# Side-chain swaps in a minibinder against a rhodanese-like protein

The target was a rhodanese-like domain-containing protein from Propionibacterium, possibly a single domain of it.

Target sequence: MRWPWTRDDREPGVPDRPDAGAAHGVDVSAALGLLSRGAVVIDVRSHREFVRGHLPGARLVDARALRADPVEAIWGDDPLADTSKPVVVVSTTGARAEGAVALLRSAGHEAFSLTGGLGAWLKDGQVLVPGEPR

Its binding site combined helices and loops, with charged, small polar and nonpolar side chains. The binder, 73 residues long, faced it with two helices and the loop between them.

Starting binder sequence: QNISPEERREINSVAYLFRSLAEIALEEPGEGQQDKGDLKELAPFLKEMARDAGDPELVREVSRLLAEVLRAI

On the target, R48, E49 and R52 formed a charged patch, T92, T93 and R96 a polar one, and L118, G119, L122 and K123 a more hydrophobic one. The structures were modeled, not measured, so every effect on binding described here is a prediction.

## Round 1: Q33→L

The calculation disfavored Q33→L in the binder's loop. Glutamine had made no lasting contact with the target, and the leucine variant could not be placed reliably, so the contacts offered no explanation. The starting design remained the running best.

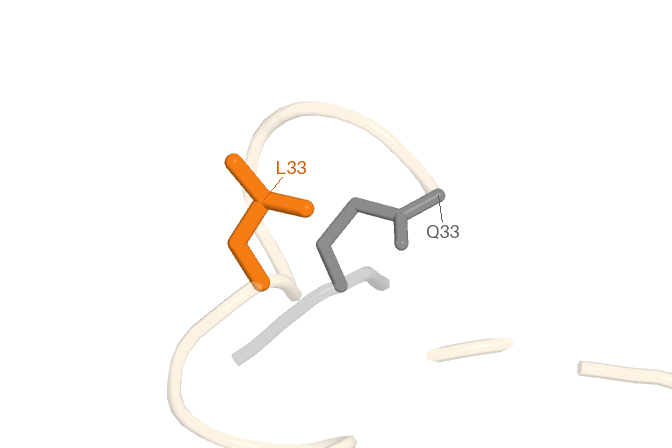
Q33→L, with the old side chain in gray and the new in orange; target residues, blue in the close-ups, were too distant to draw here. Only one of the repeated predictions is pictured each time, with dashes for its possible hydrogen bonds; a bond that most other predictions lack is treated as absent in the text.

## Round 2: I24→H

In helix 1, I24→H was expected to hurt. Isoleucine had rested against target R48, E49 and R52, while the histidine variant had no dependable bound position. Charged side chains have nonpolar stems, which a branched hydrocarbon may cover better than a polar ring. I24 stayed.

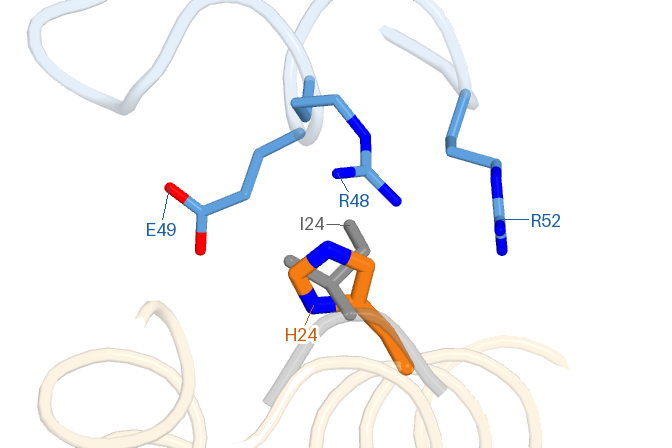
I24→H laid onto the earlier design's pose, with target R48, E49 and R52.

## Round 3: M49→L

M49→L, in helix 2, was disfavored relative to the starting design. Methionine had lain against target K123. With leucine the complex was too uncertain to show what became of that contact, and the swap was set aside.

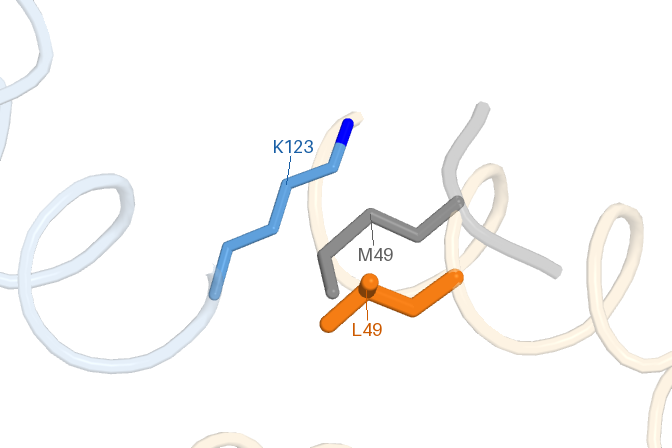
M49→L beside target K123.

## Round 4: Y16→W

The calculation strongly favored Y16→W in helix 1. Tyrosine had found no steady partner, whereas tryptophan lay against target R52 and L128. Binder E27 also gained a salt bridge to target R52. The larger indole ring probably reached surface that tyrosine could not, and its flat face suits both arginine and leucine. This variant became the running best.

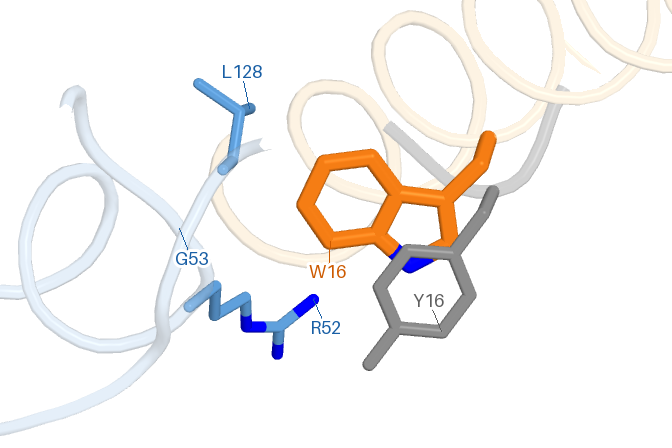
Y16→W with target R52, G53 and L128.

## Round 5: L17→P and L42→Y

Together, L17→P in helix 1 and L42→Y in helix 2 were expected to hurt badly. Binder L17 had met target L118 and L122, and binder L42 had met target T92 and T93. The double variant gave no trustworthy complex. Proline lacks the backbone hydrogen that a helix needs for bonding, and tyrosine adds bulk, so either could have been responsible. Neither was kept.

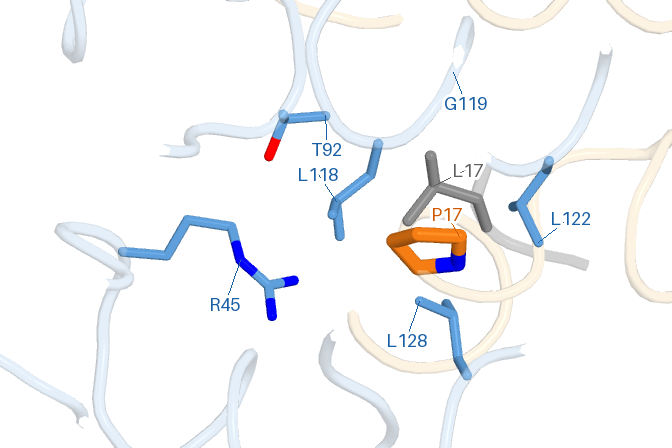
L17→P among target residues including L118, G119 and L122.

## Round 6: I24→H

Tried again with W16 present, I24→H was disfavored. Histidine formed a hydrogen bond to target S46 and still touched R48 and E49, but it lost isoleucine's contact with R52. Binder L21 also came away from target E49. The new hydrogen bond apparently did not repay the lost packing, and the running best kept I24.

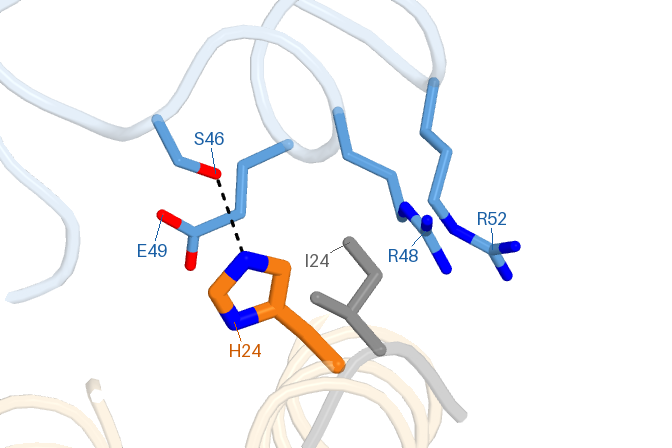
I24→H with target S46, R48, E49 and R52.

## Round 7: V14→L

V14→L in helix 1 was strongly disfavored by the calculation. Valine had only grazed target G119, L122 and K123, and the leucine variant could not be positioned with confidence. Light contact need not mean spare room: one more carbon may have crowded the target helix. Valine was retained.

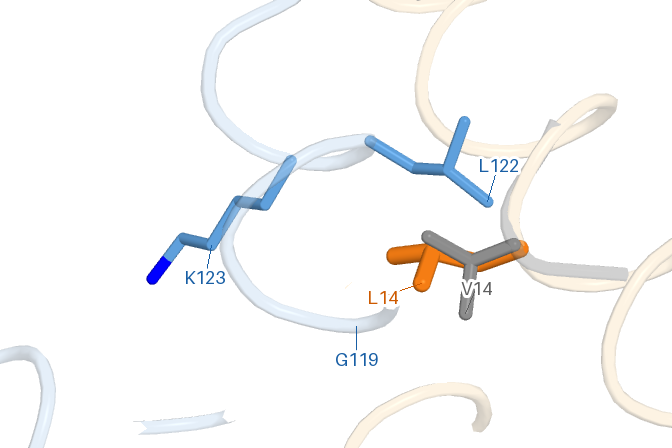
V14→L facing target G119, L122 and K123.

## Round 8: V14→I

At the same position, V14→I was expected to hurt greatly. Isoleucine pressed more fully on target G119 and L122 than valine had, but binder F45 lost its contact with target K123. Both larger residues had now fared poorly, suggesting that bulk here disturbed the seating of neighboring side chains. V14 stayed.

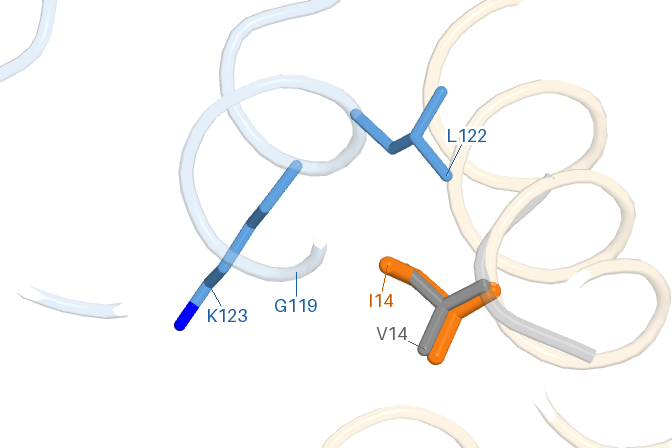
V14→I facing target G119, L122 and K123.

## Round 9: S20→R

The calculation heavily disfavored S20→R in helix 1. Serine had been linked to target R52 by a backbone hydrogen bond, and no reliable arrangement emerged with arginine. A long, positive side chain beside R52 plausibly brought both crowding and repulsion. The swap was dropped.

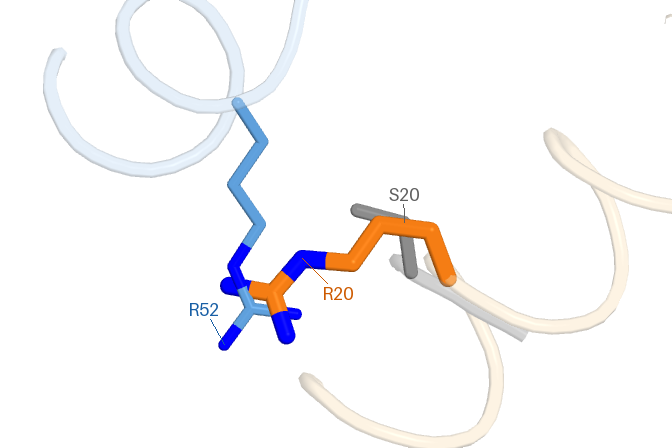
S20→R laid onto the earlier design's pose, beside target R52.

## Round 10: L42→W

L42→W in helix 2 was expected to hurt substantially. Leucine had fitted against target T92 and T93, while tryptophan left the binder's placement unresolved. This loop surface may have had too little room for an aromatic ring, a reading also consistent with the tyrosine in round 5. L42 remained.

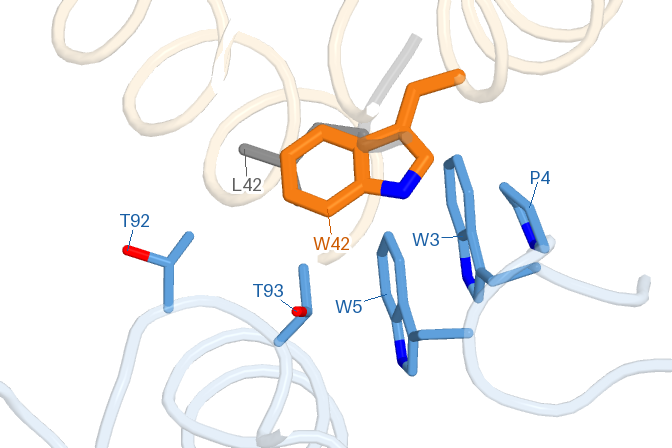
L42→W with target W3, P4, W5, T92 and T93.

## Round 11: P44→A

P44→A in helix 2 was favored by the calculation. Neither residue made steady contact with the target, but the neighboring binder F45 gained contact with target W5. Meanwhile, binder W16 lost target L128, and binder D38 lost a hydrogen bond to target T92. The benefit was probably indirect, since alanine supports a regular helix better than proline. A44 joined W16 in the running best.

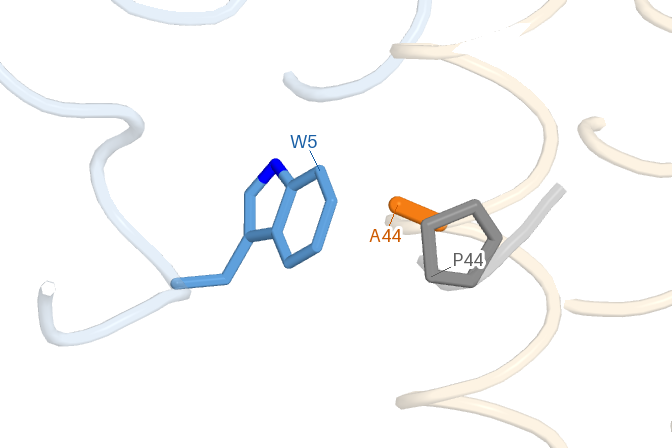
P44→A near target W5.

## Round 12: L21→F and E23→F

The helix 1 pair L21→F and E23→F was strongly disfavored. Binder L21 had leaned on target E49, and binder E23 had formed a salt bridge with target R52. The new rings made only glancing contact, F21 with target E49 and T92, and F23 with target R48. Binder S20 also lost its backbone hydrogen bond to target R52, and binder D38 its packing against target T92. The rings seemed a poor fit for this polar surface, though their effects could not be separated. Both were discarded.

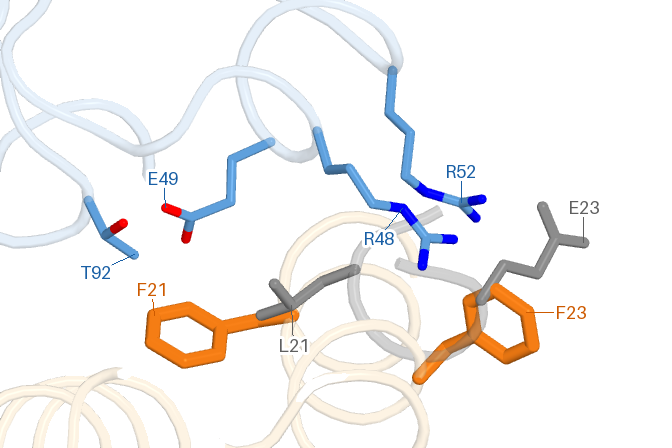
L21→F and E23→F with target R48, E49, R52 and T92.

## Round 13: E48→Q

The calculation was essentially indifferent to E48→Q in the binder's helix 2. Neither glutamate nor glutamine held a target contact, although binder L42 picked one up with target T93. The charge here appeared to matter little, and the running best was unchanged.

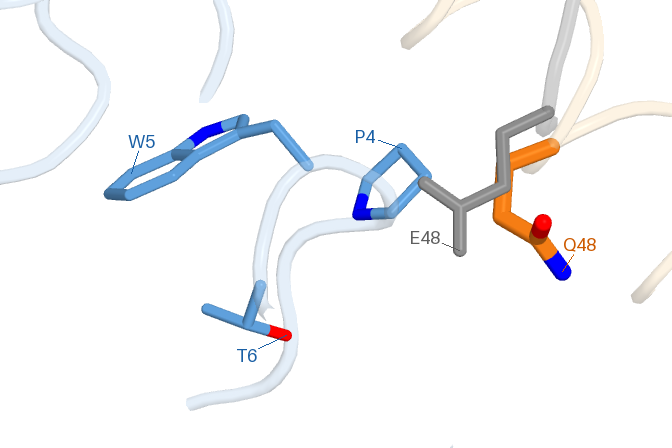
Binder E48→Q near target P4, W5 and T6.

## Round 14: E23→K

Reversing a helix 1 charge with E23→K was expected to make little difference. The salt bridge to target R52 gave way to two positive charges close together, while binder L21 gained contact with target T92. That gain may have compensated, or the bridge may have been worth little, as is common near solvent. Its loss alone therefore seemed unlikely to explain round 12. E23 was kept.

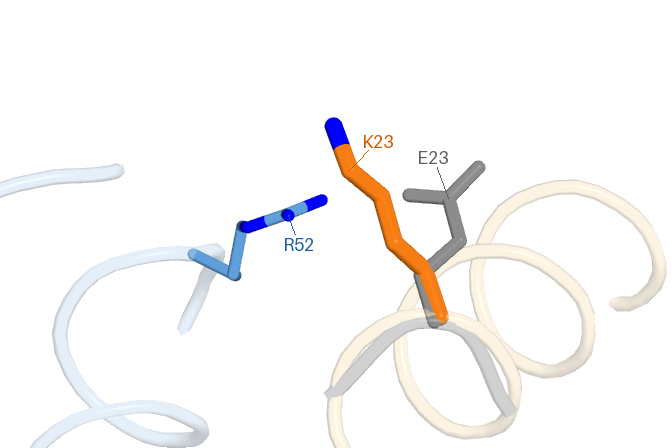
E23→K beside target R52.

## Round 15: S13→V

S13→V in helix 1 was disfavored by a wide margin. Serine had sat against target L122, and the valine variant yielded no convincing complex. Although a nonpolar residue might seem a natural partner for leucine, valine's branch next to the backbone may have been too wide. Serine stayed.

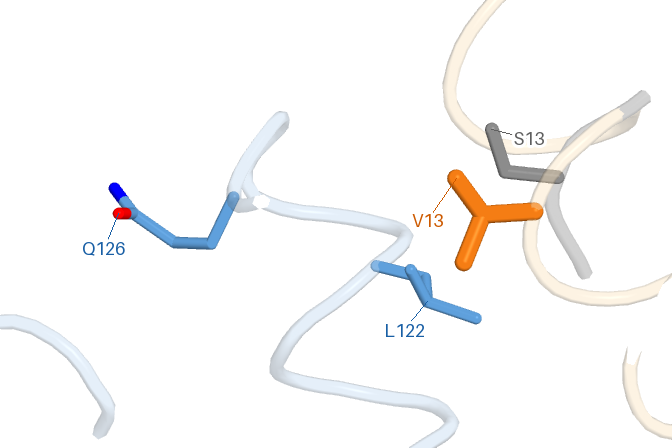
S13→V laid onto the earlier design's pose, with target L122 and Q126.

## Round 16: M49→L

On a binder now carrying W16 and A44, M49→L was expected to help. Leucine lay against target K123 as methionine had, and binder W16 regained target L128. The same swap had been disfavored in round 3, so its effect depended on the surrounding sequence. Perhaps the less flexible leucine fitted only once the intervening swaps had settled the helices. L49 was carried forward.

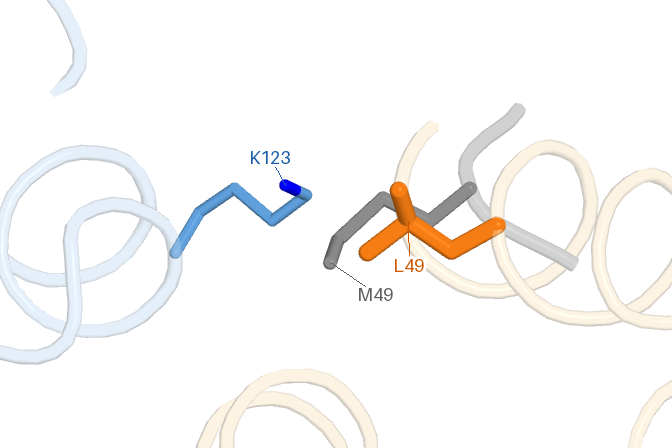
M49→L with target K123.

## Round 17: D38→I

The calculation sharply disfavored D38→I, early in helix 2. Aspartate had nestled against target T92, and the isoleucine variant had no well-defined bound position. A small acid probably suited the surroundings of target T92, T93 and R96 better than a branched hydrocarbon, which offers no polar bonds. D38 was retained.

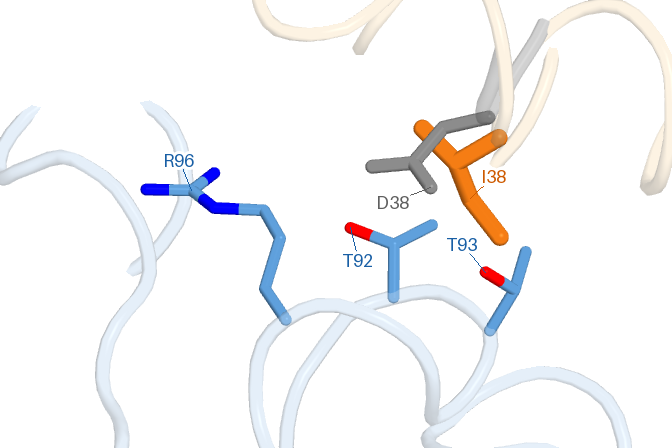
D38→I laid onto the earlier design's pose, with target T92, T93 and R96.

## Round 18: I24→W

I24→W in helix 1 was expected to hurt severely. Isoleucine had still spanned target R48, E49 and R52, whereas the tryptophan variant could not be seated reliably. Taken with both histidine rounds, this suggested that the spot suited a compact aliphatic group better than a ring. The running best stood.

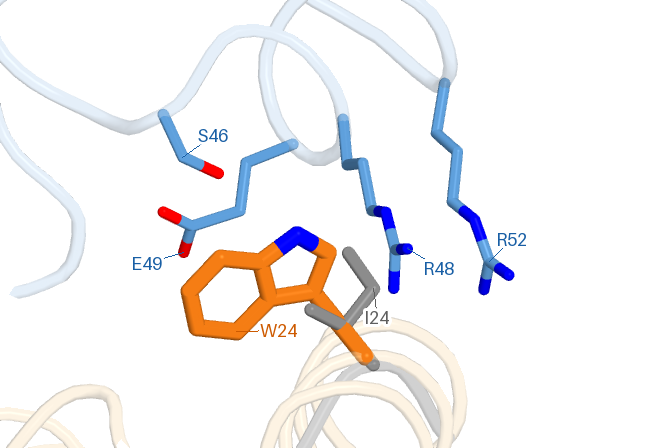
I24→W laid onto the earlier design's pose, with target S46, R48, E49 and R52.

## Round 19: Q33→L and Q34→V

The loop swaps Q33→L and Q34→V were favored as a pair. Where Q33 had lacked a steady partner, L33 rested on target R48 and made a backbone hydrogen bond with target S46. Q34 had touched target R96, but V34 met target E49 instead. Binder D35 took over the R96 contact and no longer sat near the like charge of E49. In exchange, binder W16 lost target L128, and binder S20 its hydrogen bond to target R52.

The loop appeared to have rearranged, adding packing and easing repulsion. Q33→L alone had been disfavored on the starting design, and Q34→V was never tried alone, so neither could take sole credit. Both were kept.

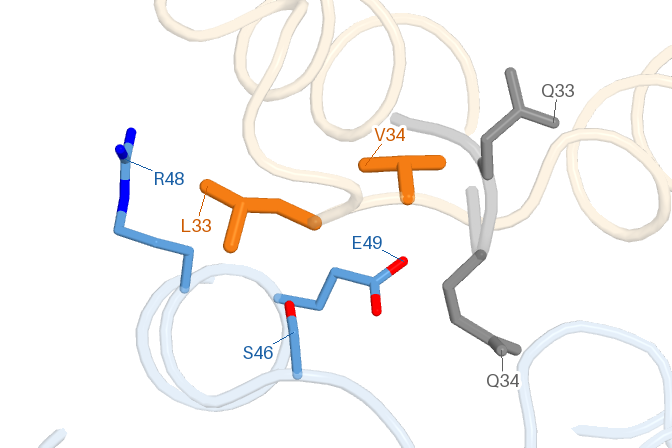
Q33→L and Q34→V, with the old binder laid onto the new pose, beside target S46, R48 and E49.

## The resulting design

The best design in this ranked series carried Y16→W, Q33→L, Q34→V, P44→A and M49→L. The calculation strongly favored it over the start, and its interface was predicted with confidence.

Final binder sequence: QNISPEERREINSVAWLFRSLAEIALEEPGEGLVDKGDLKELAAFLKELARDAGDPELVREVSRLLAEVLRAI

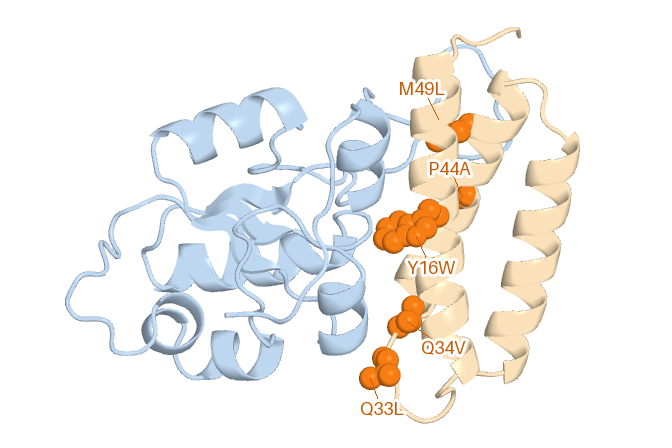
The whole final complex, with the target in pale blue, the binder in pale orange and the side chains that differ from the start as orange spheres.

## What this target wants from a binder

At the target's R48, E49 and R52, the predictions favored aliphatic packing bordered by acids. Binder L21, I24, L33 and V34 supplied the packing, while E23, E27 and E28 paired with the arginines, though position 23 tolerated lysine. Tryptophan at binder position 16 gave the largest predicted gain, even though its target contacts did not persist in the final model.

Along the target helix from L118 to K123, the favored binder kept small residues at 13 and 14 and leucine at 17. Binder E10, F45 and L49 gathered around target K123, with F45 also reaching target W5. At target T92, T93 and R96, it used the acids D38 and E41 for polar bonds and L42 for moderate nonpolar bulk. Alanine was preferred to proline at binder position 44, and leucine at 49 was preferred only once W16 and A44 were present.

The predictions argued against enlarging binder positions 13 and 14, and against arginine at 20, rings at 24, isoleucine at 38 and tryptophan at 42. Proline at 17 with tyrosine at 42, and phenylalanines at 21 and 23, were disfavored as pairs. Overall, they favored new nonpolar contact from underused positions over extra bulk where the binder already touched the target.